Researcher: The target is a SAM-dependent methyltransferase, and these are the two sequences.

Target chain: MFLKEFLKNPTRTGALAQSSADLSKLITDTANLDTKKCIVELGSGTGVFTKEILNKINSDSCFFCLESNQEFVKQTQKKCPNAIVYHDSAVNIKKYLLKHNKNNCDCIISGLPWAIFNKKLQTILLNAACESLEADGIFLTFAYVQGAFLPSGINFKKQLRKKFKLVRTTKIIWKNLPPAFVYYCKK

Starting binder: MLAIIIRLLAAAASGGGSISEIISILEEFLKALDASDEDNDDKKEIAEEFLEDAKEELEDEEEDDDDDN

Modelled complex:
Amino acid sequence: MFLKEFLKNPTRTGALAQSSADLSKLITDTANLDTKKCIVELGSGTGVFTKEILNKINSDSCFFCLESNQEFVKQTQKKCPNAIVYHDSAVNIKKYLLKHNKNNCDCIISGLPWAIFNKKLQTILLNAACESLEADGIFLTFAYVQGAFLPSGINFKKQLRKKFKLVRTTKIIWKNLPPAFVYYCKK
Amino acid sequence: MLAIIIRLLAAAASGGGSISEIISILEEFLKALDASDEDNDDKKEIAEEFLEDAKEELEDEEEDDDDDN
Repeated sequence: MFLKEFLKNPTRTGALAQSSADLSKLITDTANLDTKKCIVELGSGTGVFTKEILNKINSDSCFFCLESNQEFVKQTQKKCPNAIVYHDSAVNIKKYLLKHNKNNCDCIISGLPWAIFNKKLQTILLNAACESLEADGIFLTFAYVQGAFLPSGINFKKQLRKKFKLVRTTKIIWKNLPPAFVYYCKK
Repeated sequence: MLAIIIRLLAAAASGGGSISEIISILEEFLKALDASDEDNDDKKEIAEEFLEDAKEELEDEEEDDDDDN
């Protein structure tokens, strides 16, 4: 209930709109997108990260999104007409890399709510992400401060540490609603 | 755990002084975890990281106020 209410609220007020912009800037700046050749976004949602990614990648970069919710696909395409958005599960990254003549990507940006996923789903999706990354490729995802204290958030951090050789966190945006940060992970 | 989440969100939603309140909440939480008989190492590590971050943010805000944004 609380996470559901938060997901609906951030897009409805000016303060919540600013929080979405701040988090979007943080995650896309952390990715150093102008150095990346193949970027995949998992869970584009309403296209807030998608828009910032498009503004920061090189024109010759490969970029596409996976989004399983049809209404979010429509919203992302409306906000970002130039984005390639596939209506499919994030587990299927390799299928779409092949459509783009790629064996792997060097950057994954995730808008997925990992702290509400159970352990099995976290494992399945993290395996798919890690297997799709090249050596030294990066995986980034946002996290909310309150979610990090949940058992699923604690488990997610432990899984990141098991799957990636480097796991860091950014500074927290305390003025964000809710307060948020980014996990930066390197394969 | 629900109580600290609600208090953190309320502090983040309020205006000026909210970072000082966040620091107080995290310090109170850490004291409660230390007093518990349960193994809280994961939660303590997280709370300590967040507390350090919040204290750095308070220091930055005090500097910005002096310099006029």

Modeller: Every structure discussed here is computed, and each verdict on binding reflects how good the modelled interface looks, with no laboratory test behind it.

Researcher: The first round is E27K. Glu27 sits on the binder's helix 2 and has no steady contact with the target. Does reversing its charge render the binder less effective at binding?

Modeller: Yes, it is predicted to be less effective, so the starting design stays the current lead. Lys27 finds no steady partner either, while the binder's Ile5 picks up a contact with the target's Phe149. The contacts therefore don't explain the loss. One tentative thought is that a positive charge suits this spot poorly because the target's face is rich in lysine and arginine.

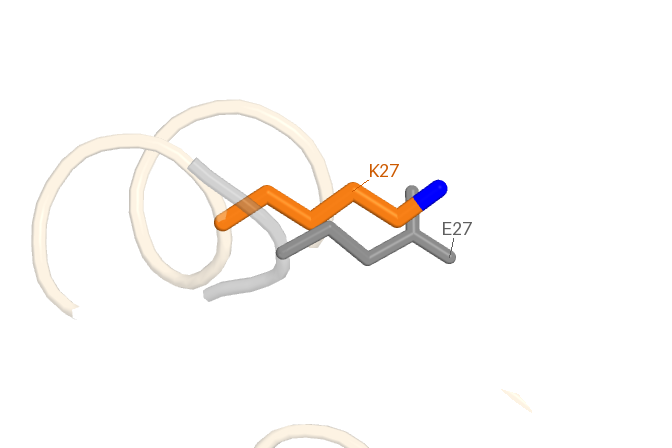
Close-up of E27K, with the old side chain in gray and the new one in orange; target residues are shown in blue in these views, but none is close enough to be drawn here. Throughout, dashed lines are the polar contacts of just the one model drawn; the text counts only contacts that most of the models share.

Researcher: Next is I5L, on helix 1. Ile5 rests against the target's Gln146. After this substitution, does the binder attach to the target better than before?

Modeller: No, about as before, according to the predictions, and the current lead is unchanged. Leu5 keeps Gln146 and also reaches Phe149. Isoleucine and leucine are equally greasy and the same size, which probably explains why the exchange is neutral.

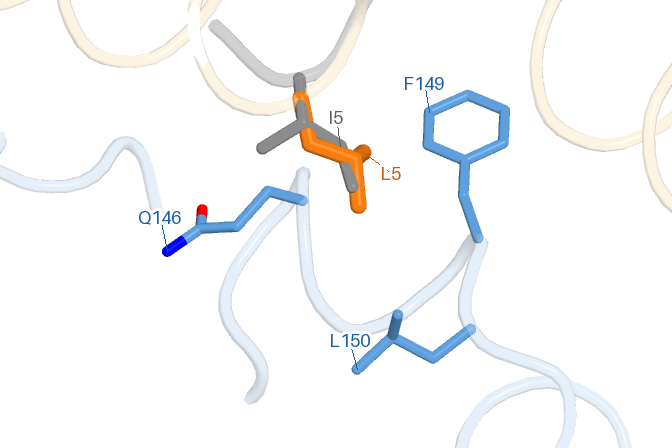
Close-up of I5L, with the target's Gln146, Phe149 and Leu150.

Researcher: The following round moves to helix 3 with I46M. Ile46 lies against Ala148 and Phe149 on the target. Would the I46M variant outcompete the current lead?

Modeller: Plausibly it would lose; the modelled interface is worse, and Ile46 stays. Met46 still meets both Ala148 and Phe149, so the contact list gives no reason. Methionine's side chain is more flexible than isoleucine's, and holding it in place may carry a cost.

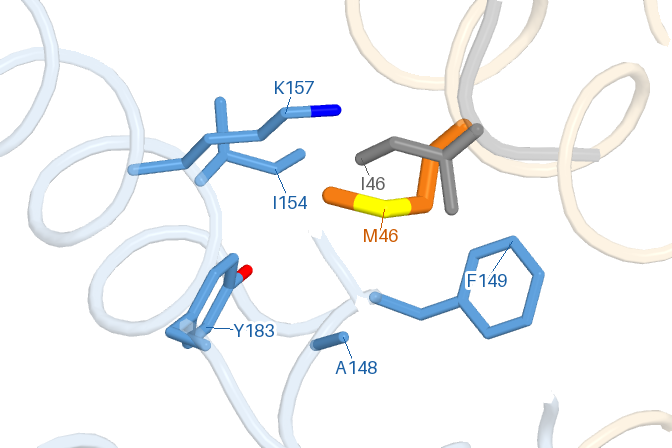
Close-up of I46M, with the target's Ala148, Phe149, Ile154, Lys157 and Tyr183.

Researcher: Now A54E, also on helix 3. Ala54 is a small residue set against the target's Trp174. Does putting a glutamate there make the binder less effective?

Modeller: Yes, far less effective by prediction, so Ala54 is kept. The modelling no longer settles on a placement it can trust, which means no new contacts can be read for Glu54. The likely trouble is bulk and charge arriving where a small, nonpolar side chain had sat beside a tryptophan.

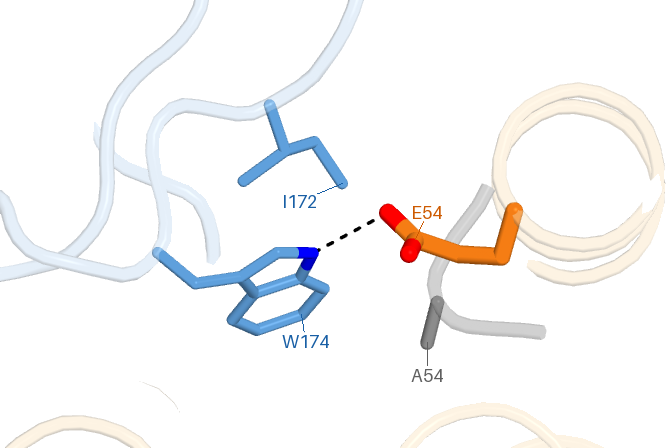
Close-up of A54E, with the target's Ile172 and Trp174.

Researcher: I19V is a much gentler substitution. Ile19, on helix 2, also touches Trp174. Does the binder attach better with valine in its place?

Modeller: No, it is expected to attach less well, and the current lead holds. Val19 has no steady contact with the target. Valine is one carbon shorter than isoleucine, and that small loss of reach probably costs the binder its hold on Trp174 at this position.

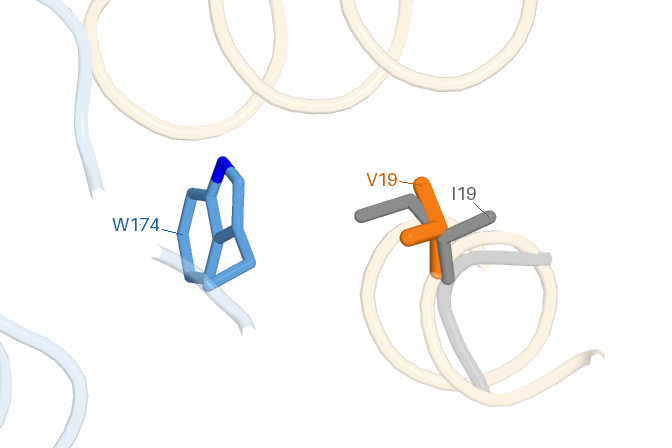
Close-up of I19V, with the target's Trp174.

Researcher: Position 46 comes up again, this time as I46Q. Ile46 still sits against Ala148 and Phe149. Would the glutamine variant outcompete the current lead?

Modeller: Plausibly not; the two look evenly matched in the predictions, and the lead keeps its isoleucine. Gln46 touches the same two target residues. It seems this spot can accept a polar side chain, perhaps because it isn't fully buried. Why glutamine should be tolerated when methionine is not, the contacts don't say.

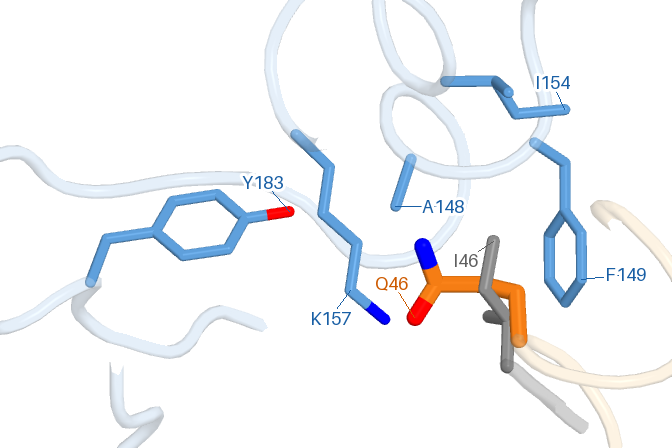
Close-up of I46Q, with the target's Ala148, Phe149, Ile154, Lys157 and Tyr183.

Researcher: Then there is D53V. Asp53, on helix 3, does several jobs: it lies against Lys171 and Ile172, its side chain hydrogen-bonds to the backbone of Ile172, and it shares another hydrogen bond with Trp174. Does losing the acid render the binder less effective?

Modeller: No, equally effective as far as the predictions go, and the current lead stands. Val53 still meets Lys171 and Ile172, but both hydrogen bonds are gone. The surroundings shift as well. Ile5 gains Phe149, Leu9 gains Pro179, and Ala12 trades Pro179 for Trp174, while Ala54 and Glu57 let go of Trp174. Greasy contact, here and nearby, may be making up for the lost polar bonds.

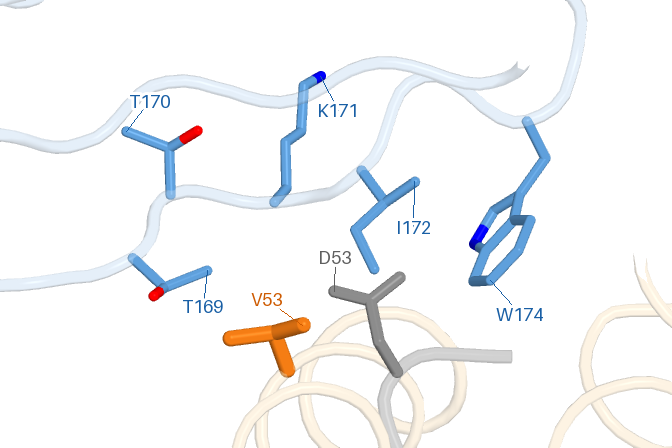
Close-up of D53V, with the target's Thr169, Thr170, Lys171, Ile172 and Trp174.

Researcher: F50G takes away a whole side chain. Phe50, in the middle of helix 3, touches Val145, Ala148, Phe149, Ile172, Trp174 and Phe181 on the target. Does the binder attach better once that position is glycine?

Modeller: No, it is predicted to attach far less well, and Phe50 remains. No dependable pose comes out of the modelling, so there are no contacts to list for Gly50. Phe50 meets more target residues than any other binder residue, and glycine has no side chain with which to replace that large aromatic surface.

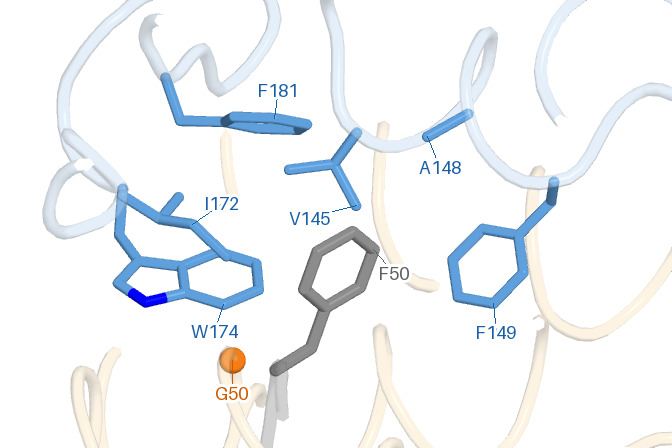
Close-up of F50G, with the target's Val145, Ala148, Phe149, Ile172, Trp174 and Phe181.

Researcher: Back on helix 1, the next round is I4F. Ile4 has no steady contact with the target. Would the phenylalanine variant outcompete the current lead?

Modeller: Yes, plausibly it would; the predicted interface is better, and I4F is carried forward as the new current lead. Phe4 now rests against the target's Phe149, which Ile4 did not reach. A larger, aromatic side chain probably offers that phenylalanine a surface it can use.

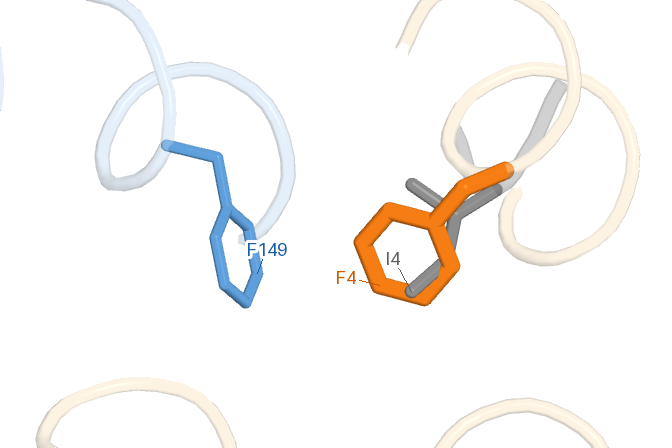
Close-up of I4F, with the target's Phe149.

Researcher: With Phe4 in place, M1E changes the binder's first residue. Met1 sits in a loop and touches the same Phe149. Does the glutamate render this lead less effective?

Modeller: Yes, less effective in the predictions, so Met1 stays. Glu1 has only a marginal contact with Phe149, and nearby Leu9 exchanges Gln146 for Pro178. A charged side chain is a poor match for an aromatic ring, which likely accounts for the weaker contact.

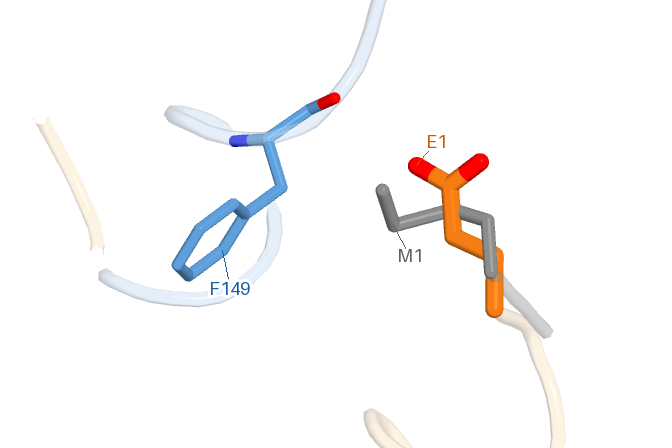
Close-up of M1E, with the target's Phe149.

Researcher: Asp53 returns with D53T. In the current lead it still lies against Lys171 and Ile172, with its side chain bonded to the backbone of Ile172 and a further hydrogen bond to Trp174. Does threonine there help the binder attach better than before?

Modeller: No, it is expected to attach far less well, and Asp53 is kept. The models give no pose worth trusting, so Thr53 has no contacts to report. Threonine is close to valine in size and can still form hydrogen bonds, so neither size nor polarity explains why it fails when valine broke even. That valine result also came from the earlier lead, before Phe4 was added. The cause stays open.

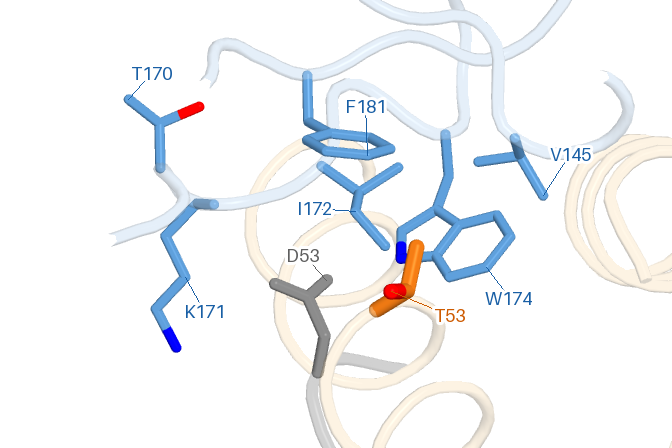
Close-up of D53T, laid onto the earlier design's pose, with the target's Val145, Thr170, Lys171, Ile172, Trp174 and Phe181.

Researcher: L8E is on helix 1. Leu8 has only a slight contact with the target's Val145. Would the glutamate variant outcompete the current lead?

Modeller: No, plausibly it would lose, and by a wide margin, so the lead keeps Leu8. Glu8 has no steady contact, and the damage spreads: Met1 and Phe4 both lose Phe149, and Ile5 loses Gln146. The one gain is Ala13 meeting Pro179. A charge in place of a greasy side chain seems to upset how this whole end of the binder sits.

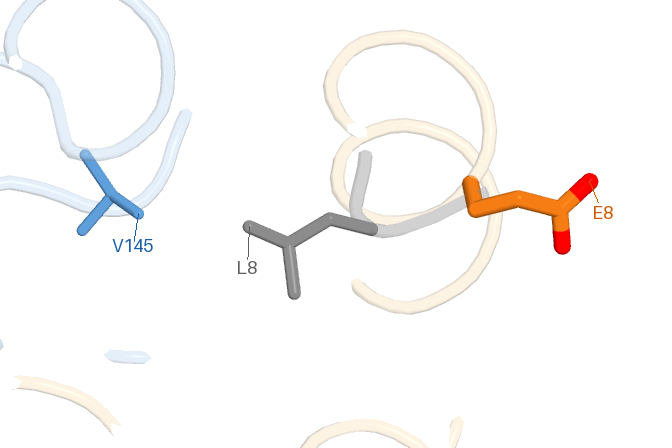
Close-up of L8E, with the target's Val145.

Researcher: G16K falls in the loop between helices 1 and 2. Gly16 has no steady contact with the target. Does lysine there render the binder less effective?

Modeller: No, more effective by prediction, and G16K joins I4F in the new current lead. Lys16 doesn't settle against the target either, so direct contact can't explain the gain. Glycine is the most flexible residue, and replacing it may steady the loop, though that is only an inference.

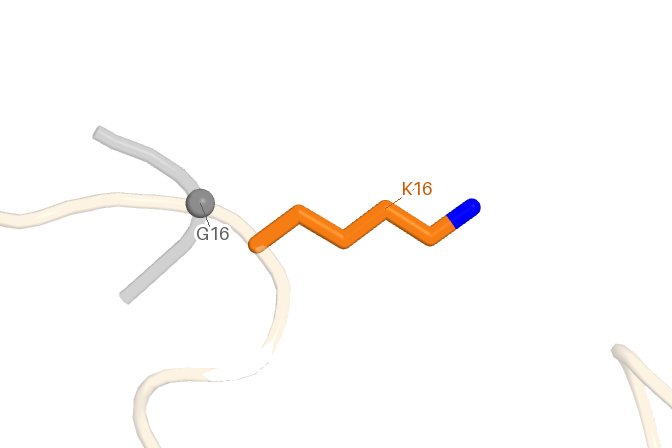
Close-up of G16K, where no target residue is close enough to be drawn.

Researcher: E21Q is on helix 2, where Glu21 has no steady contact with the target. Does the binder attach better once that charge is removed?

Modeller: No, about as before in the predictions, and the current lead is unchanged. Gln21 also stays clear of the target. The two side chains are alike in size and both polar, so a neutral result at a position without contacts is unsurprising.

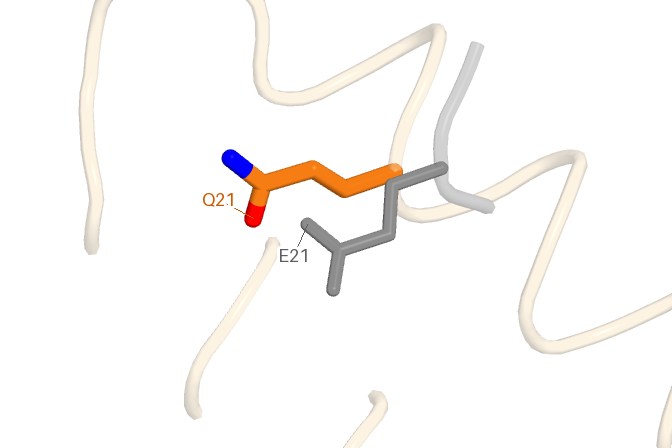
Close-up of E21Q, where no target residue is close enough to be drawn.

Researcher: I5L is tried again, now with Phe4 and Lys16 present. Ile5 still rests against Gln146. Would the leucine variant outcompete this lead?

Modeller: Plausibly not; they look evenly matched in the predictions, and Ile5 stays. Leu5 again touches both Gln146 and Phe149, and Leu9 gains Pro178. The extra contacts bring no visible benefit, in keeping with two greasy side chains of equal size.

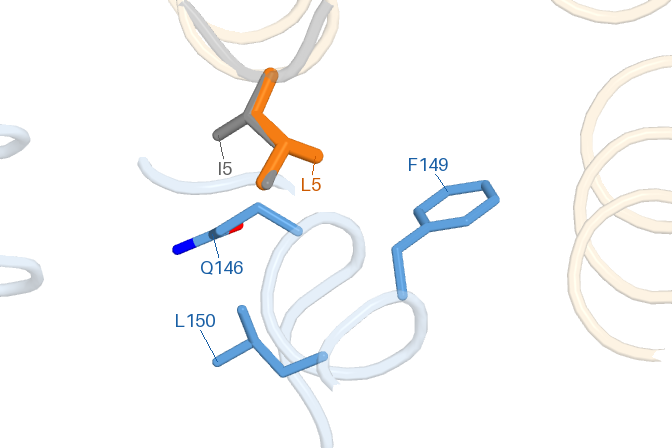
Close-up of I5L in the later lead, with the target's Gln146, Phe149 and Leu150.

Researcher: Which design stands as the overall best, and how does it compare with the start?

Modeller: It is the starting binder with I4F and G16K, and its predicted interface is far better than the original's.

Final binder: MLAFIIRLLAAAASGKGSISEIISILEEFLKALDASDEDNDDKKEIAEEFLEDAKEELEDEEEDDDDDN

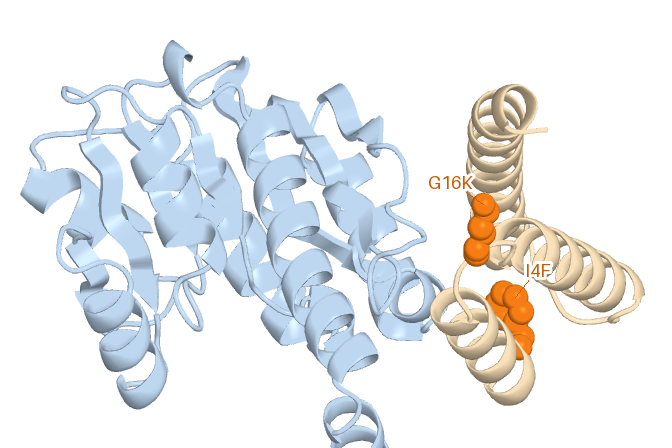
The whole final complex, with the target in pale blue, the binder in pale orange, and the side chains that differ from the start as orange spheres.

Researcher: What does this target want from a binder?

Modeller: The predictions favor greasy side chains gathered around two target aromatics, Phe149 and Trp174. Phe50 is the centerpiece and should stay large and aromatic. Phe4 and Met1 serve Phe149, where a glutamate at position 1 does worse. Ile19 needs its full length to reach Trp174, and Ala54 beside it should not become a glutamate. Leu8 should stay greasy although it hardly meets the target.

Some positions are more forgiving. Position 5 takes isoleucine or leucine equally well. Position 46 accepts isoleucine or glutamine, but methionine does worse. At position 53, aspartate is the safe choice; valine matched it in the starting design, while threonine failed badly in a later one.

Around the rim, the binder's Asp42, Glu45 and Glu49 form salt bridges with the target's Lys158, Arg161 and Lys157. Acids suit that basic patch, though no round tests them. Away from the contacts, lysine is favored over glycine at 16 and glutamate over lysine at 27, so positions that never touch the target still deserve attention.